Biochemist: A tryptophan sits among the aromatic side chains of the site on this target, a peptidylprolyl isomerase, and the binder is a helical minibinder of 76 residues.

The target sequence is: MGVNVEVLSPGDGQTYPKTGQTVVVHYTGTLANGKKFDSSRDRGVPFKFKIGKGEVIKGWDQGVAQMCVGERARLTCPPEVAYGPRGHPGVIPPNATLIFDVELLKVE

The starting binder is: SEEQRRIRRRIIKIAIRMLVLGTLQEEYLRELEELVERVDGSRRAIELLELILRAFPDMSSRNRRRIERMIRRLRR

Folding the sequences together gives this model.
Amino acid sequence: MGVNVEVLSPGDGQTYPKTGQTVVVHYTGTLANGKKFDSSRDRGVPFKFKIGKGEVIKGWDQGVAQMCVGERARLTCPPEVAYGPRGHPGVIPPNATLIFDVELLKVE
Amino acid sequence: SEEQRRIRRRIIKIAIRMLVLGTLQEEYLRELEELVERVDGSRRAIELLELILRAFPDMSSRNRRRIERMIRRLRR
Repeated sequence: MGVNVEVLSPGDGQTYPKTGQTVVVHYTGTLANGKKFDSSRDRGVPFKFKIGKGEVIKGWDQGVAQMCVGERARLTCPPEVAYGPRGHPGVIPPNATLIFDVELLKVE
Repeated sequence: SEEQRRIRRRIIKIAIRMLVLGTLQEEYLRELEELVERVDGSRRAIELLELILRAFPDMSSRNRRRIERMIRRLRR
């Protein structure tokens, strides 16, 4: 069971990240109850990570790998690809589904 | 002071981001180290840094020591 990727706005349909490449994204993250917990858009600074290397939760490694440059998608990350039954007490509840509105800006 | 409250909020936001995204990026650790030097303490920041130590059991010994050092600084 993995991440659900729902396209919100299409990308170039050609440029997909490969494992180990640095991807540059904007994101807004919400809990299942709709409460926003973080956004790179609010900061005005994109977030970068090496895809497929466990630098982020599994849901992002799996989900962003399915996106092309320019694509904006809603990633629904069930607990199995996020923080499972334990969560992080005081930050992420047990069995939390995390929802991210992610835009893939470029691959470097 | 207002500056102290601003610095504490920034530390907390970075720590929460690391926990939510599951990331230990070098730039976040550097920023946390700089901010921790400028604040007189924060119980919430200590709690979040301790949670980071538990959340990333495979982190390098270097990074574990950096986080532990920040915790000690905040407790002083």

How do they meet?

Structural biologist: The end of the binder's first helix and the following loop lie against a pocket lined by that tryptophan, target W60, along with Y27, F47 and F100. The structures and binding effects are all model predictions, so experiments might show something different.

Biochemist: What does L48->I do, in the binder's third helix?

Structural biologist: The mutant ranks about the same. Leucine only grazes target V91, and isoleucine makes no lasting contact, so there seems to be little at stake. The starting sequence remains the working design.

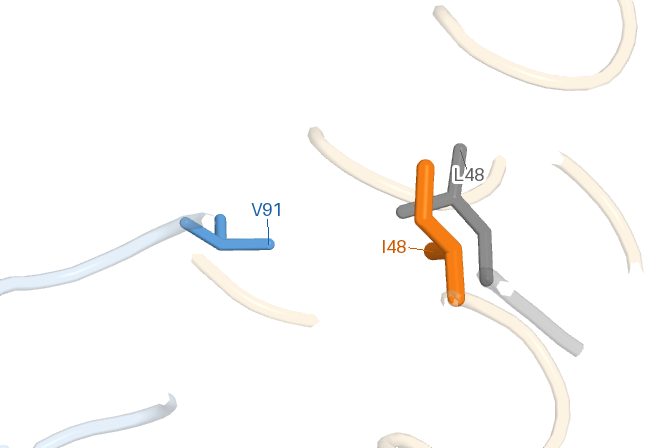
Binder L48->I beside target V91, with the old side chain in gray, the new one in orange and the target in blue. The close-ups each come from a single predicted structure, whose polar contacts are dashed; the text follows the consensus of the predictions, so the two can differ.

Biochemist: And L21->K, at the end of the first helix?

Structural biologist: That ranks far worse. Leucine nestles against target Y27, F47, W60 and F100, while its backbone hydrogen-bonds to that of target I57. The lysine mutant cannot be placed reliably, so its contacts are unknown. Burying a charge among those rings is probably costly, and leucine stays.

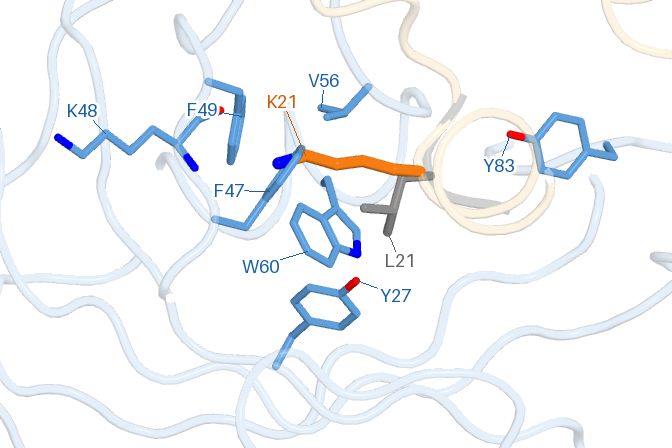
Binder L21->K, overlaid on the earlier design's pose, with target Y27, F47, W60 and neighbors.

Biochemist: What about G22->R, where the loop begins?

Structural biologist: It is predicted to diminish binding, so we keep glycine. The G22 backbone hydrogen-bonds to target Y83, whereas arginine leaves the binding geometry uncertain. Glycine needs little room and allows backbone angles that other residues disfavor, and either property could matter as the chain leaves the helix.

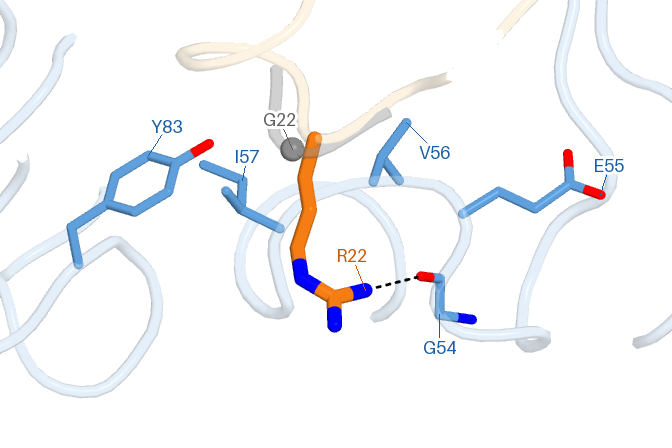
Binder G22->R with target G54, E55, V56, I57 and Y83.

Biochemist: Back in the first helix, how does V20->F fare?

Structural biologist: It ranks far better and becomes the working design. Valine touches target F37, I92 and F100. Phenylalanine keeps F37 and I92, gives up F100, and reaches target L31, V91 and L98, with the backbone hydrogen bond to target Y83 intact. The broad ring appears to fill a hydrophobic recess that valine only partly occupies.

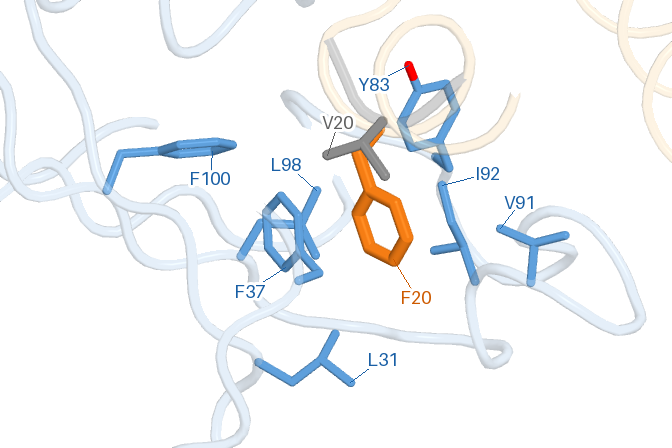
Binder V20->F among target L31, F37, Y83, V91, I92, L98 and F100.

Biochemist: What comes of I52->M, in the third helix?

Structural biologist: The ranking is essentially unchanged, and the replacement is not carried forward. Neither side chain holds a contact with the target. Elsewhere, binder L19 loses its contact with target H88, apparently at little cost.

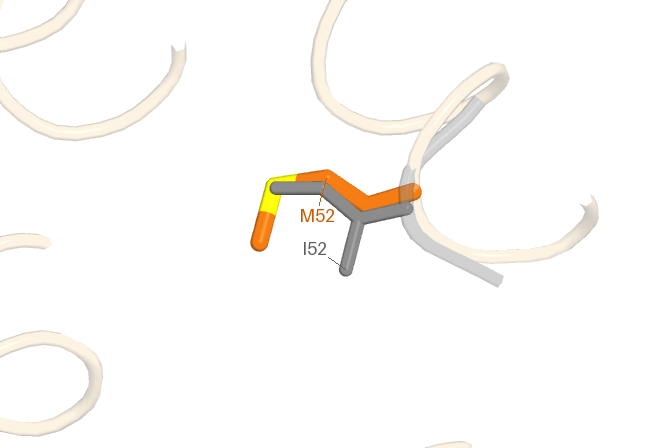
Binder I52->M, with no target residue near enough to draw.

Biochemist: And N63->D, in the fourth helix?

Structural biologist: This replacement is predicted to boost binding, so D63 joins F20 in the working design. Neither asparagine nor aspartate steadily touches the target, and the contacts don't explain the gain. An added negative charge might help stabilize this arginine-rich binder, but that is conjecture.

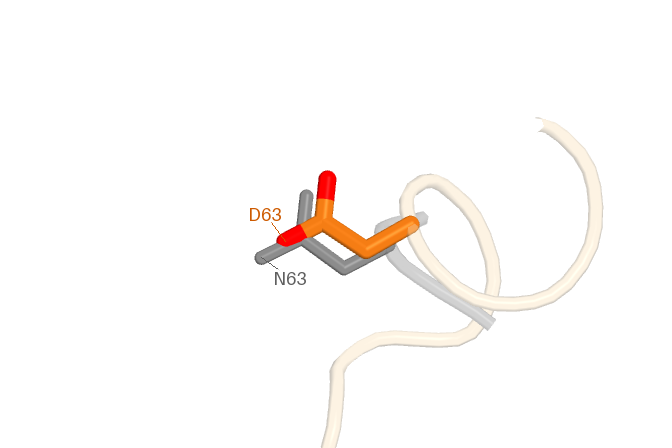
Binder N63->D, with no target residue within drawing distance.

Biochemist: How about R17->I, in the first helix?

Structural biologist: The mutant ranks far worse. Arginine lies against target D38 and R43 and forms a salt bridge with D38. Isoleucine still touches D38, but it has no charge to pair and loses the R43 contact. I infer that arginine's reach and salt bridge outweigh any repulsion from the nearby positive R43. Arginine is retained.

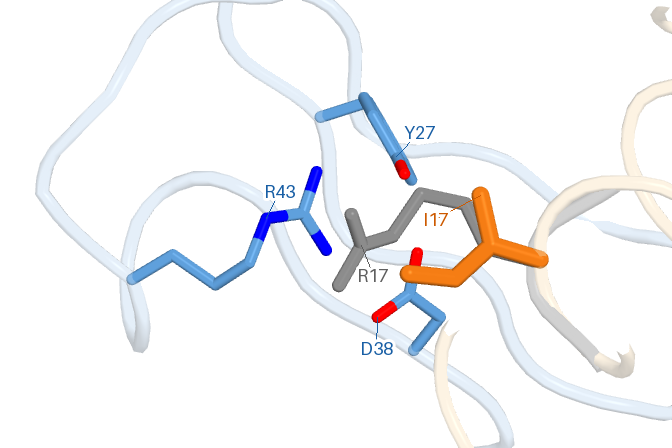
Binder R17->I with target Y27, D38 and R43.

Biochemist: What happens with A55->G, in the third helix?

Structural biologist: It ranks roughly level with the working design, which keeps alanine. Both residues merely brush target H88. Binder L51 also loses its packing against H88, suggesting that this edge of the interface tolerates some loosening.

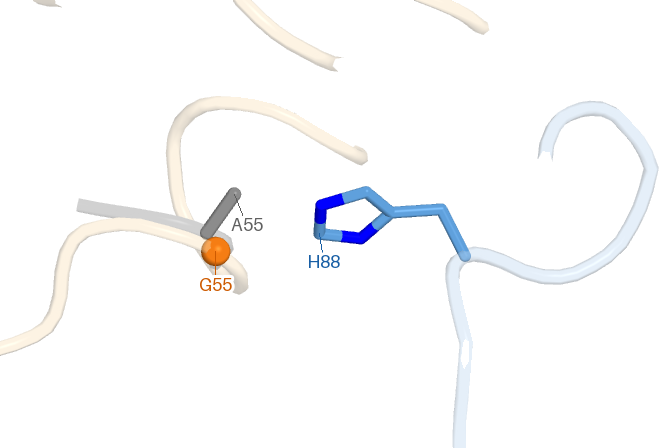
Binder A55->G beside target H88.

Biochemist: And T23->S, in the loop after the first helix?

Structural biologist: Serine ranks worse, so threonine stays. Both hydrogen-bond to the backbone of target E55, but only threonine also rests against target F47. The side chains differ by a methyl group, so that small nonpolar surface probably contributes something the hydrogen bond alone cannot supply.

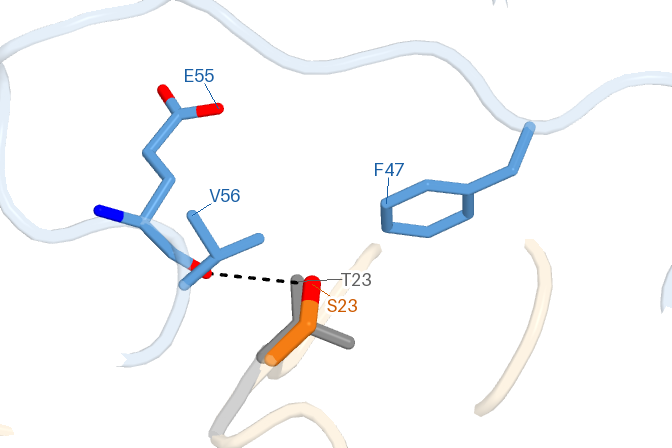
Binder T23->S with target F47, E55 and V56.

Biochemist: What does L21->M give?

Structural biologist: Methionine is predicted to diminish binding and is not adopted. Like leucine, it meets target Y27, F47, W60 and F100 and keeps the backbone hydrogen bond to target I57, so the contacts alone don't account for the difference. Its more flexible, unbranched chain may fit less snugly or cost more to hold still.

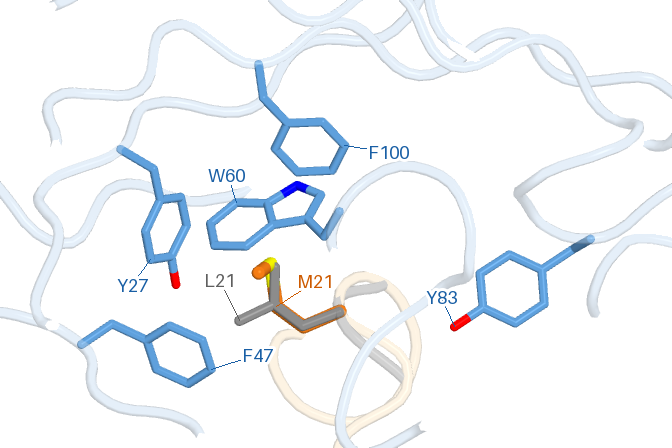
Binder L21->M among target Y27, F47, W60, Y83 and F100.

Biochemist: How does R17->V compare with the working design?

Structural biologist: It ranks far worse and is set aside. Valine touches target D38 but loses arginine's salt bridge to it and the contact with target R43. Binder K13 now forms its own salt bridge with D38, without rescuing the mutant. That suggests the placement of the charge, or arginine's packing, matters beyond simply giving D38 a partner.

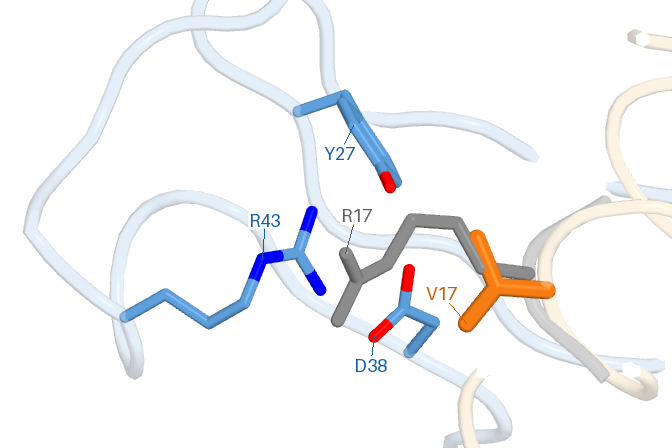
Binder R17->V with target Y27, D38 and R43.

Biochemist: What about F20->Y?

Structural biologist: Tyrosine ranks better and enters the working design alongside D63. It preserves phenylalanine's contacts with target L31, F37, V91, I92 and L98, as well as the backbone hydrogen bond to target Y83. It also adds a hydrogen bond to the backbone of target V91. A hydroxyl can be a liability in nonpolar surroundings, but this one finds a partner, which plausibly explains the gain.

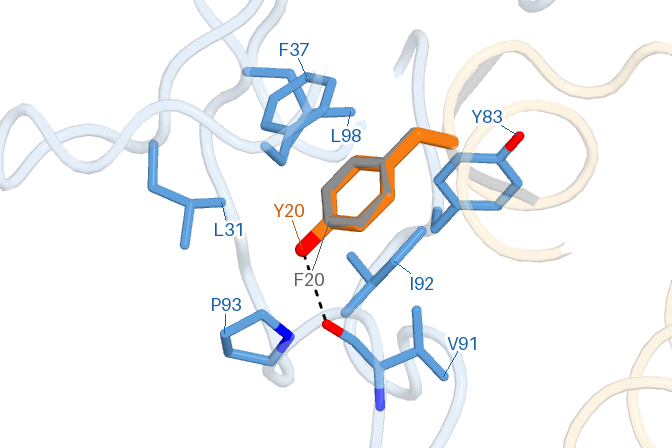
Binder F20->Y among target L31, F37, Y83, V91, I92, P93 and L98.

Biochemist: From there, what does Y20->S do?

Structural biologist: It is predicted to diminish binding sharply, and tyrosine stays. Where tyrosine spans the recess from target F37 to V91, the serine mutant yields no dependable bound arrangement. Serine has a hydroxyl too, but it is presumably too short to fill the space or reach the same backbone partner.

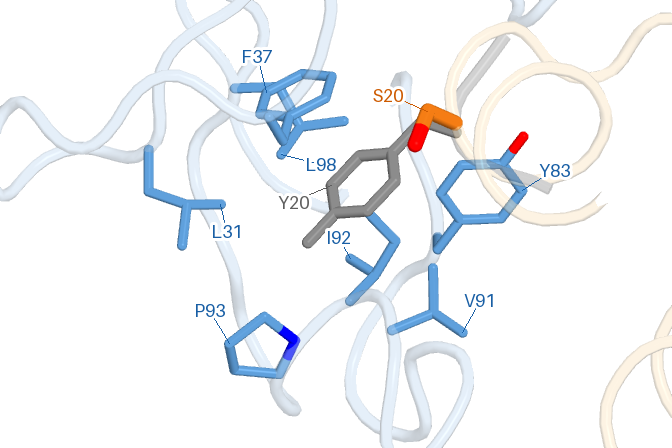
Binder Y20->S among target L31, F37, Y83, V91, I92, P93 and L98.

Biochemist: And Y20->E?

Structural biologist: Glutamate ranks far worse, leaving the working design as it is. The mutant's position on the target is too uncertain to assign contacts. Although longer than serine, glutamate lacks the ring and would bring a negative charge toward tyrosine's nonpolar neighbors, such as target L31, I92 and L98. Taken together, the replacements here point to a preference for aromatic bulk.

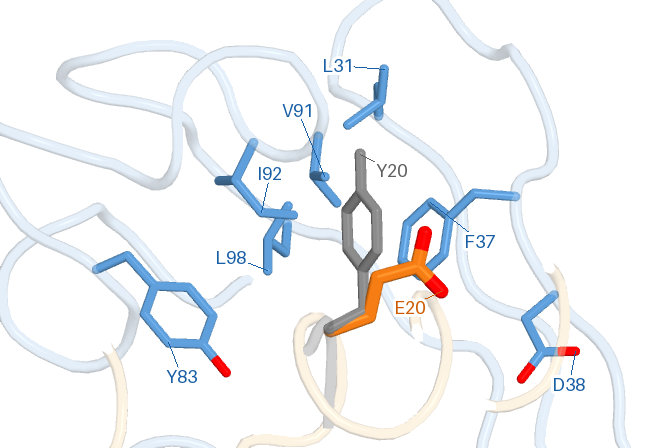
Binder Y20->E among target L31, F37, D38, Y83, V91, I92 and L98.

Biochemist: How does L21->N turn out?

Structural biologist: This mutant ranks far worse and is dropped. Leucine's seat against target W60 and the neighboring rings gives way to a complex that cannot be modelled with confidence. Asparagine is neutral and close to leucine in size, so polarity even without charge seems unwelcome. Its amide would probably shed water without finding good replacement hydrogen bonds.

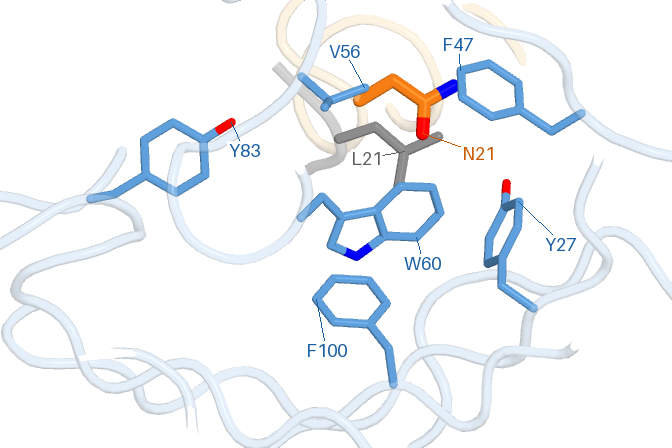
Binder L21->N, overlaid on the earlier design's pose, with target Y27, F47, V56, W60, Y83 and F100.

Biochemist: And L21->I?

Structural biologist: Isoleucine ranks worse, so leucine remains. It keeps target Y27, F47 and W60 and the backbone hydrogen bond to target I57, but trades target F100 for V56. Branching nearer the backbone likely puts its bulk in a less suitable place. Since isoleucine and methionine cost less than lysine and asparagine, the pocket appears to select first for nonpolar character and then for shape.

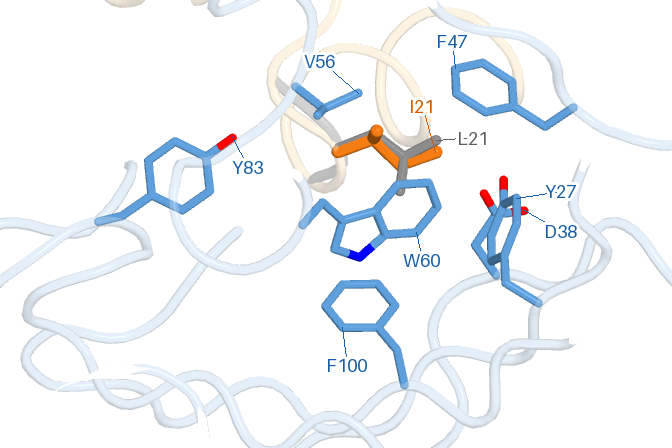
Binder L21->I among target Y27, D38, F47, V56, W60, Y83 and F100.

Biochemist: Which design comes out best overall?

Structural biologist: The one carrying V20->Y, reached by way of phenylalanine, and N63->D. It ranks far better than the start, and its interface is predicted with confidence.

Its sequence is: SEEQRRIRRRIIKIAIRMLYLGTLQEEYLRELEELVERVDGSRRAIELLELILRAFPDMSSRDRRRIERMIRRLRR

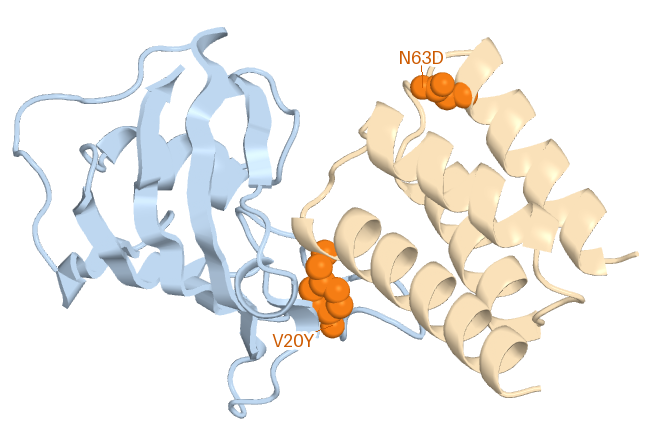
The whole final complex, with the target in pale blue, the binder in pale orange and the changed binder side chains, Y20 and D63, as orange spheres.

Biochemist: So what does this target want from a binder?

Structural biologist: The predictions favor an interface centered on binder positions 17 to 23. Position 20 does best with an aromatic ring, especially tyrosine, which can also hydrogen-bond to the backbone of target V91. Position 21 favors leucine against target W60 and its aromatic neighbors. Around them, the preferred residues are arginine at 17 to pair with target D38, glycine at 22 beside target Y83, and threonine at 23 to combine a hydrogen bond with packing against target F47.

Away from the interface, aspartate at 63 is favored for unclear reasons, while the replacements tried at binder 48, 52 and 55 make little difference. The predictions argue against small or charged side chains at 20, polar or differently shaped ones at 21, short nonpolar ones at 17, arginine at 22, and removing the methyl group at 23.